Target, a bacterial polymerase nucleotidyl transferase domain-containing protein: MGLPAFNADGDLPPGVYLVTLADALARFGRGSAQRQVVAGRLARIHGLAASTGRLARFVVFGSFVTAKPDPRDVDVVLLMDDGFDVTATADDVAAVFDHAEADARLGASVFWATRSGAFGGEQAMIEYWQTRRDGRLRGILEIVPEQS

Starting antibody Fv: VH: QVQLVQSGAEVKKPGASVKVSCKASGYTSDYFVISWVRQAPGQGIEWMGWILPDIGKANYAQKVQGRVTMTTDRSTSTAYMDLRSLRSDDTAVYYCARQAAFEGLLSDESGREEVWGQGTTVTVSS VL: DVVMTQSPLSLPVTLGQPASISCRSSQSLVHSNSNTYLNWFQQRPGQSPRRLIYKVSNRASGVPDRFSGSGSGTDFTLKISRVEAEDVGFYYCMQRTQNSFTFGGGTKVEIK

Computed backbone of the complex, before any changes:
Amino acid sequence: MGLPAFNADGDLPPGVYLVTLADALARFGRGSAQRQVVAGRLARIHGLAASTGRLARFVVFGSFVTAKPDPRDVDVVLLMDDGFDVTATADDVAAVFDHAEADARLGASVFWATRSGAFGGEQAMIEYWQTRRDGRLRGILEIVPEQS
Amino acid sequence: QVQLVQSGAEVKKPGASVKVSCKASGYTSDYFVISWVRQAPGQGIEWMGWILPDIGKANYAQKVQGRVTMTTDRSTSTAYMDLRSLRSDDTAVYYCARQAAFEGLLSDESGREEVWGQGTTVTVSS
Amino acid sequence: DVVMTQSPLSLPVTLGQPASISCRSSQSLVHSNSNTYLNWFQQRPGQSPRRLIYKVSNRASGVPDRFSGSGSGTDFTLKISRVEAEDVGFYYCMQRTQNSFTFGGGTKVEIK
């Protein structure tokens, strides 16, 4: 919707793009059966994280937000408000915050921190995920609430 | 399993510099800092600093601030610690470690464990 | 500038008996996010350090359940429920609540 075209590498141009969940799903959750499956996982992870009432920022990166035809999973970074206590959450919600459980049960690669808990600070933590494994930068999405 | 392999032992004179390398083998990427510590003969462990790879942001222990530079080279999966203006009390075994950079990665998972290099002996003597 | 003080400095133990190591910090290790980033490390003779415990009480992967950590605020304890021969070496507490990490002075564990 307001997202630019993919560059020559099949990535969004570098930047953190603020989008609603609906717009992210419309742009990236179509085009194949596999993308529809991964879109469902993204929506589920977002819903579980948001249900805590402590979700501060929700970032989507990796192959799902590229031109790759059939990404296998969804990659997310969650920033939670300070004072968030994962041990006080129900089992299905807690699985979001355990990397191995999120992979096994939710089909997602989930990384998370509290706002003050990451080295280098919140901004550096979010921008880190723009870096591809080869060192080149790519665009990533930040999911923001719908305007009502 | 990821291993950190450090460069070989160094013998230096006071006033010289030393650059110790720390290469990740087996696998090239995860969320971590590279932390450097040293251990003088018969002494405990002293933290020297850490670096966030890619971002390049570093934080140095006050005792070595101004004499140390930590860098990384993504193409070779190698971190470096350069200690300048060496003194005899810099004689130590220097270790690198890969340690979690984010709260949610402090737990051990396959391929994300905290990993330590084998150590590099640096001897500073006249 | 967090100072970490361990006691005892030397701990001779009888094989099969419990051991307990104390670590005290000069200030609270409770982070503004409510977590406490107090770790314990083992260093066997001639080896690199190995993380045993993170965040006070969580065992690292592959660490036997005879190792346990406890404590809060400024006072922390590492316990070995039944000491084995391979437990000989040095033990260090470490805080990473601050961006500048600090290790305790170490405790030598040896079989008497």

The site comprised target strand residues Phe111 to Thr114, the following stretch through Phe119, and a helical face bearing Met125, Tyr128 and Trp129. It was flanked by His99 and the loops around Asp82 and Arg133. Numbering is sequential along each chain. All structures and binding effects were computed rather than measured, and may be mistaken.

In the first step, heavy-chain Asp54 to Glu with Leu105 to Ile was expected to weaken binding greatly. The new residues still lay against target Tyr128 and Phe111, respectively, but heavy-chain Ile55 lost Tyr128 and heavy-chain Arg74 lost a hydrogen bond to target Arg133. Even conservative edits apparently disturbed their neighbours, and the starting design remained the parent sequence.

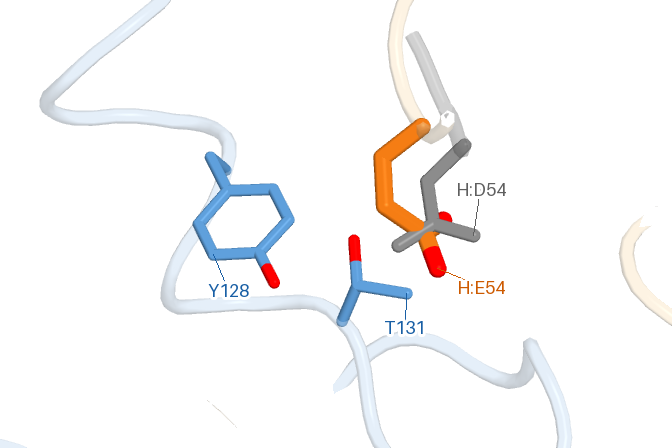
Heavy-chain Asp54 to Glu near target Tyr128 and Thr131, with the old side chain gray, the new one orange and target residues blue. Here and below, any dashes link polar atoms that lie close in one sampled model; the text counts only contacts that most of the models share.

Light-chain Val30 to Pro with Ser32 to Gly had a favorable predicted effect. Neither new CDR-L1 residue touched the target steadily, and the serine's hydrogen bond to target Ser116 disappeared. The pose shifted, however, and heavy-chain Asp30 gained a salt bridge to target Arg133, suggesting an indirect benefit through loop shape. Both edits were carried forward.

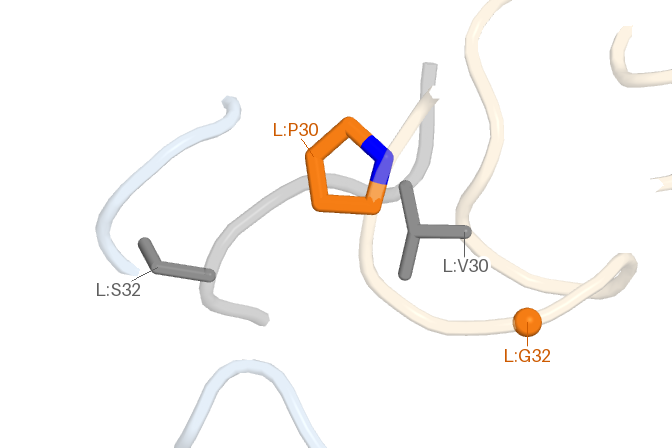
Light-chain Val30 to Pro and Ser32 to Gly, with the old binder laid onto the new pose.

The modelled effect of heavy-chain Asp30 to Glu with light-chain His31 to Pro was about neutral. The longer acid preserved the salt bridge to target Arg133 but no longer packed against it, while the proline reached target Asp82. The parent sequence was retained.

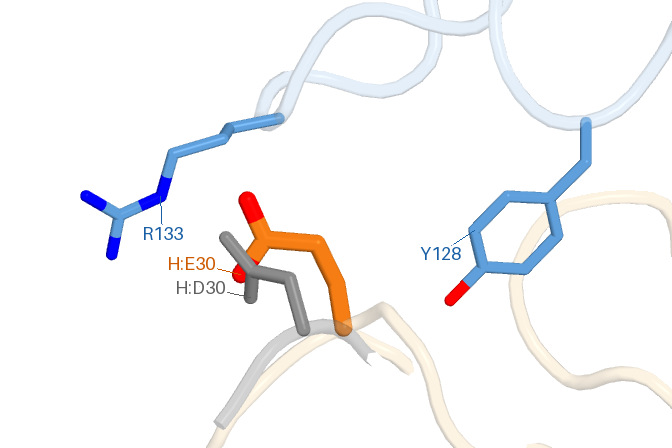
Heavy-chain Asp30 to Glu beside target Tyr128 and Arg133.

Heavy-chain Asp54 to Tyr likely made a tighter binder. The aspartate had contacted only target Tyr128, whereas this larger CDR-H2 residue also lay against Thr131 and Arg133 and hydrogen-bonded to the backbone from Thr131 to Arg133. Replacing an acid with a more hydrophobic group may have mattered as much as those bonds. The edit joined the parent sequence.

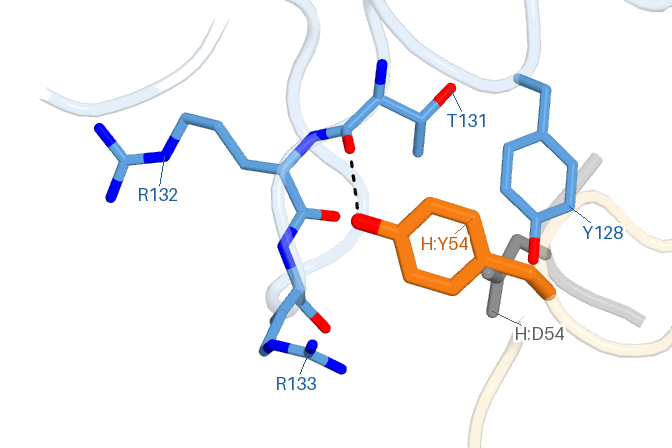
Heavy-chain Asp54 to Tyr with target Tyr128, Thr131, Arg132 and Arg133.

Heavy-chain Ile55 to Trp with Leu105 to Tyr gave a predicted gain in affinity. Ile55 had only grazed the target, but the broad indole covered target Tyr128, Trp129 and Thr131, and the residue hydrogen-bonded to the Tyr128 backbone. Tyr105 kept the leucine's contacts with target His99 and Phe111. The two contributions were not separated, and both edits were adopted.

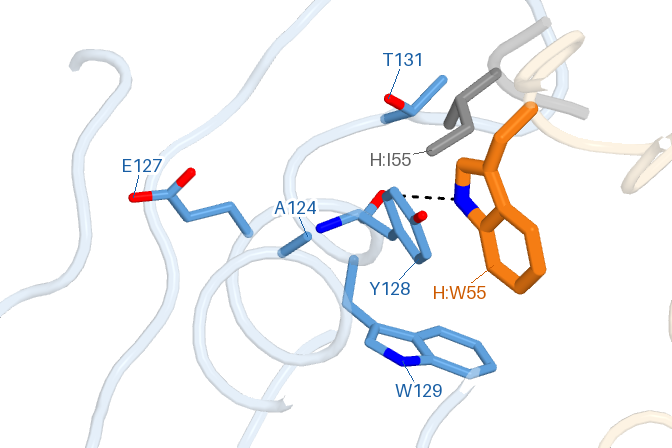
Heavy-chain Ile55 to Trp near target Tyr128, Trp129 and Thr131.

With light-chain Ser34 to His, computed affinity was roughly maintained. The histidine rested against target Asp85, which the serine had only brushed. This peripheral contact seemed to add little, and the edit was not kept.

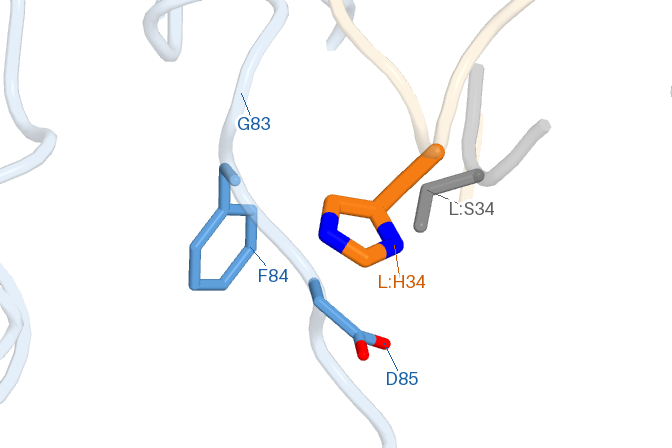
Light-chain Ser34 to His beside target Gly83, Phe84 and Asp85.

Heavy-chain Tyr31 to Val with Gly104 to Tyr was expected to weaken binding severely. No reliable pose emerged, so the new contacts were unknown. In the parent sequence, Tyr31 lay against target Phe111 and Trp129, and Gly104 formed a backbone hydrogen bond with target His99. Either removing an aromatic ring or crowding CDR-H3 could have been responsible, and both edits were dropped.

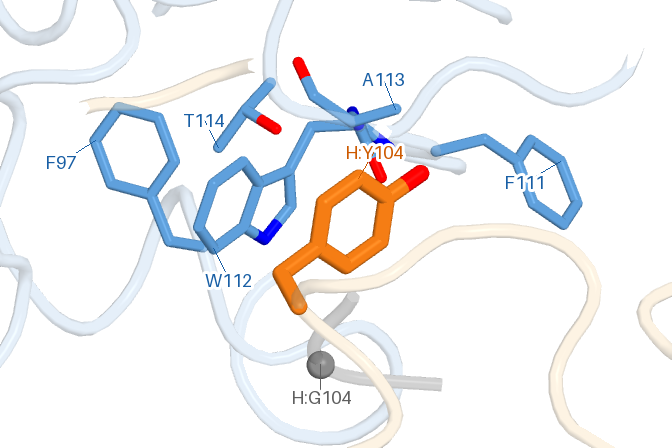
Heavy-chain Gly104 to Tyr, laid onto the earlier pose, near target Phe97, Phe111 and Trp112.

For heavy-chain Asp30 to Gly with Phe102 to Leu, the predicted effect was strongly unfavorable. Glycine gave up the salt bridge to target Arg133. Phe102 had sat among target Phe111, Trp112, Met125 and Trp129, but in a shifted pose the leucine exchanged all three aromatic partners for Ala113 and Ala118. Either loss could explain the result, and the pair was discarded.

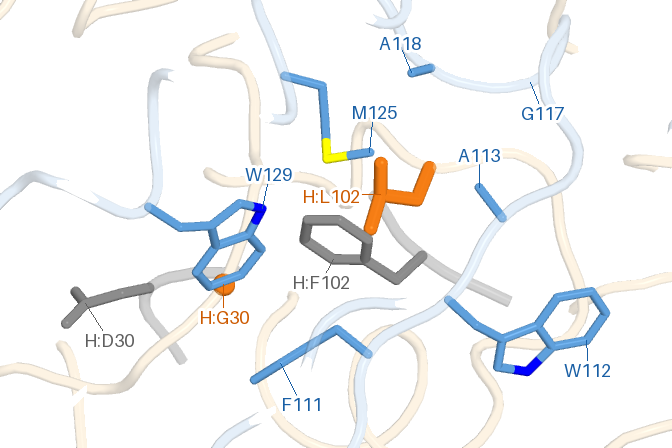
Heavy-chain Phe102 to Leu and Asp30 to Gly, with target Phe111, Trp112, Met125 and Trp129.

The modelled effect of light-chain Pro30 to Lys was a large reduction in binding. The complex could no longer be placed with confidence. Because the proline had made only glancing contact with target Asp82 and Ser116, direct contacts did not explain this, though its ring may have restrained CDR-L1. Pro30 was retained.

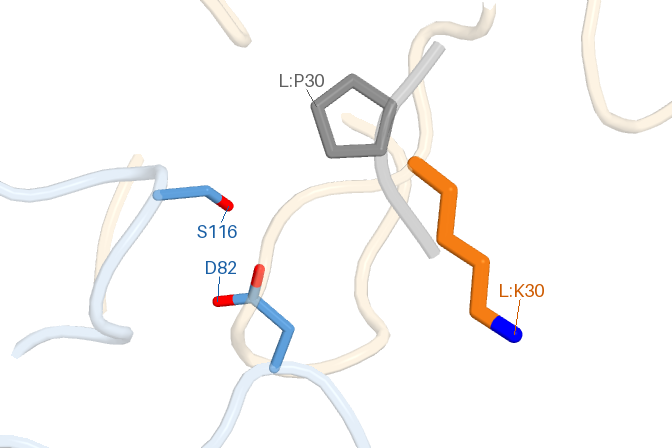
Light-chain Pro30 to Lys, laid onto the earlier pose, near target Asp82 and Ser116.

Heavy-chain Glu103 to Met with light-chain Gln98 to Val likely made a far looser binder, for which no dependable pose was found. Glu103 had packed and hydrogen-bonded against target Trp112. Gln98, in CDR-L3, had bonded to the backbone of target Arg115 and Gly120 while touching Ser116, Ala118 and Gly121. Nonpolar side chains presumably suited this exposed backbone poorly, and neither edit was kept.

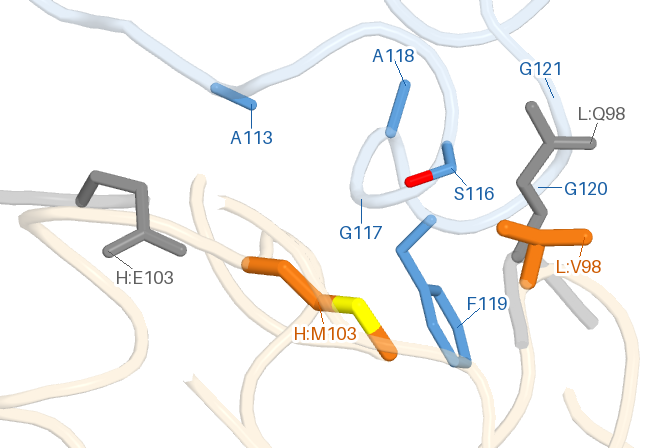
Light-chain Gln98 to Val and heavy-chain Glu103 to Met, with target Ala113 and Ser116 to Gly121.

Heavy-chain Trp55 to Tyr with Lys57 to Trp produced a predicted loss of affinity. The smaller ring at 55 still met target Tyr128 but lost Trp129, Thr131 and the backbone hydrogen bond. Position 57 moved from target Tyr128 to Gly120 and Ala124, apparently without compensating. The parent sequence stood.

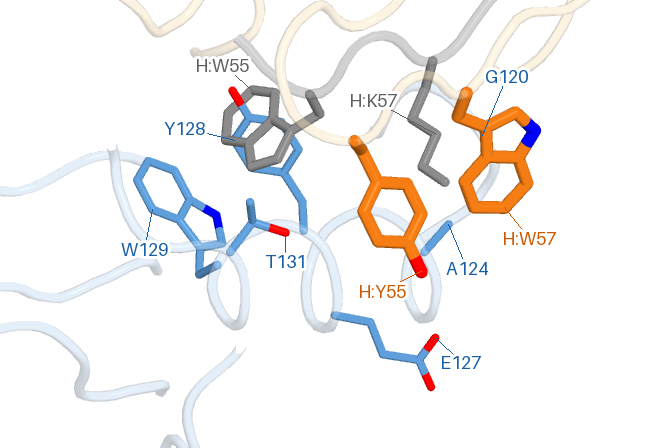
Heavy-chain Trp55 to Tyr and Lys57 to Trp, with target Gly120, Ala124, Tyr128 and Trp129.

With heavy-chain Trp55 to Val and light-chain Asn99 to Thr, computed affinity worsened. Valine reached only target Tyr128, and threonine lost a marginal contact with target Gly120. Together with the preceding step, this suggested that the indole's breadth mattered, although both comparisons included a second edit. The pair was set aside.

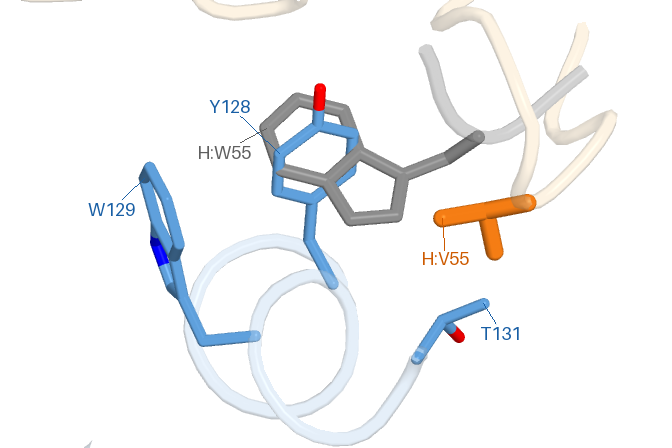
Heavy-chain Trp55 to Val near target Tyr128, Trp129 and Thr131.

Heavy-chain Leu52 to Ser with Phe102 to Trp was expected to weaken binding substantially. Trp102 kept all the phenylalanine's partners and added target Val77. However, Ser52 lost target Tyr128, and heavy-chain Tyr54 and Trp55 lost backbone hydrogen bonds to target Arg133 and Tyr128. Added bulk or lost leucine packing may have unsettled CDR-H2, and neither edit was adopted.

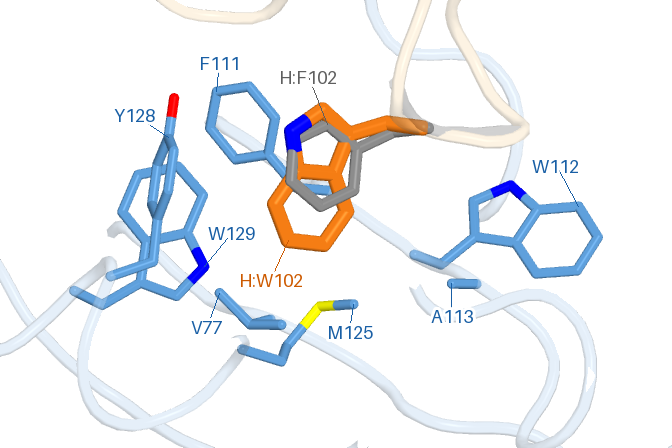
Heavy-chain Phe102 to Trp among target Val77, Phe111, Trp112, Met125 and Trp129.

Heavy-chain Glu103 to Gln had a strongly unfavorable predicted effect. Glutamine kept the packing and main-chain pairing with target Trp112 but lost a second hydrogen bond to it. The pose shifted, and heavy-chain Tyr54 and Trp55 again lost bonds to the target backbone. Since the two side chains are similar in size, the carboxylate itself appeared important, and Glu103 stayed.

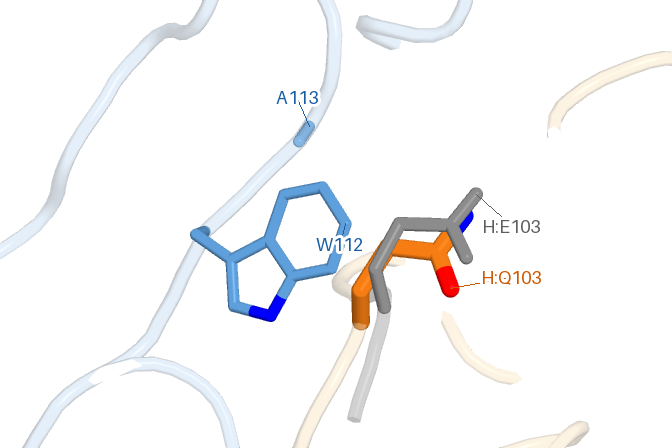
Heavy-chain Glu103 to Gln beside target Trp112 and Ala113.

The modelled effect of heavy-chain Phe102 to Tyr with Gly104 to Leu was a steep reduction in binding. In an altered pose, Tyr102 retained only target Phe111, and Leu104 exchanged the backbone bond to target His99 for contact with Phe119. A hydroxyl in a hydrophobic pocket, or a side chain replacing glycine, may have displaced CDR-H3. Both edits were rejected.

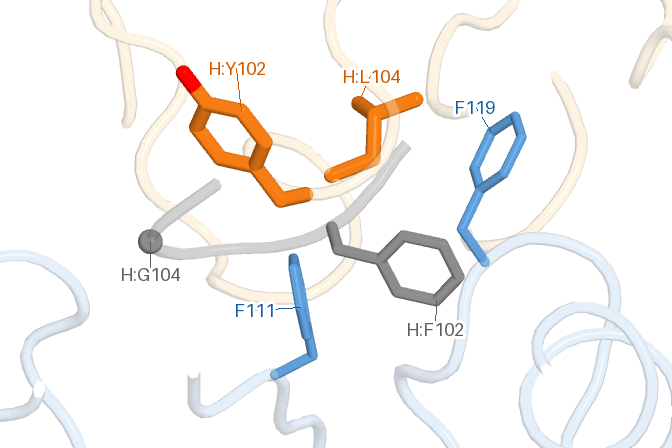
Heavy-chain Phe102 to Tyr and Gly104 to Leu near target Phe111 and Phe119, with the old binder laid onto the new pose.

Heavy-chain Tyr54 to Leu with light-chain Tyr37 to Phe likely made the binder neither tighter nor looser. Leu54 lost the backbone hydrogen bonds and only skimmed target Arg133. Phe37 stayed against target Gly117 but lost the bond to Thr114. These hydrogen bonds therefore seemed dispensable, and the parent sequence was unchanged.

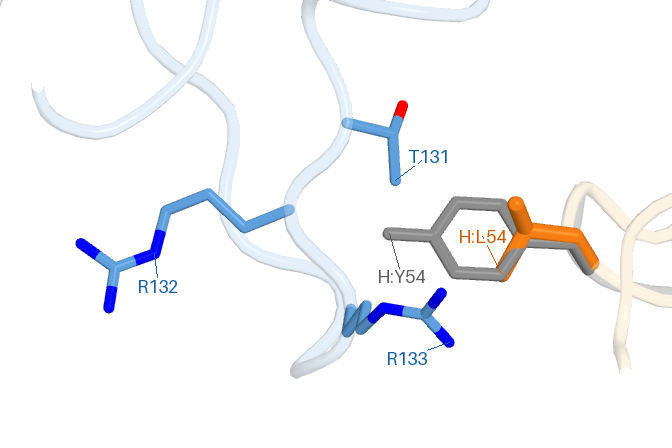
Heavy-chain Tyr54 to Leu beside target Thr131, Arg132 and Arg133.

The best design carried light-chain Pro30 and Gly32 with heavy-chain Tyr54, Trp55 and Tyr105. Its interface was modelled with confidence, and it was predicted to bind far better than the starting design.

Final sequence: VH: QVQLVQSGAEVKKPGASVKVSCKASGYTSDYFVISWVRQAPGQGIEWMGWILPYWGKANYAQKVQGRVTMTTDRSTSTAYMDLRSLRSDDTAVYYCARQAAFEGYLSDESGREEVWGQGTTVTVSS VL: DVVMTQSPLSLPVTLGQPASISCRSSQSLPHGNSNTYLNWFQQRPGQSPRRLIYKVSNRASGVPDRFSGSGSGTDFTLKISRVEAEDVGFYYCMQRTQNSFTFGGGTKVEIK

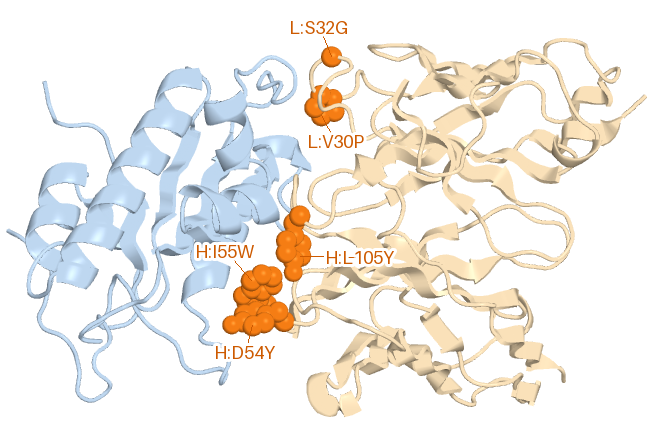
The final complex, with the target pale blue, the binder pale orange and side chains differing from the start as orange spheres.

Overall, the predictions favored aromatic packing on the target's Phe111, Trp112, Tyr128 and Trp129, supplied by heavy-chain Tyr31, Trp55 and Phe102. Heavy-chain Leu52 added to this cover, while heavy-chain Val33 and Trp50 and light-chain Arg96 and Phe101 surrounded target Phe119. Among polar contacts, they favored heavy-chain Glu103 at target Trp112, an acid at heavy-chain 30 facing target Arg133, and light-chain Gln98 along the target backbone. An uncharged Tyr or Leu suited heavy-chain 54, and proline suited light-chain 30.

The clearest edits to avoid, each predicted on its own, were heavy-chain Glu103 to Gln and light-chain Pro30 to Lys. Smaller residues at heavy-chain 55, any tested replacement of heavy-chain Phe102 and bulky residues at heavy-chain 104 were also disfavored, although that evidence came only from paired edits.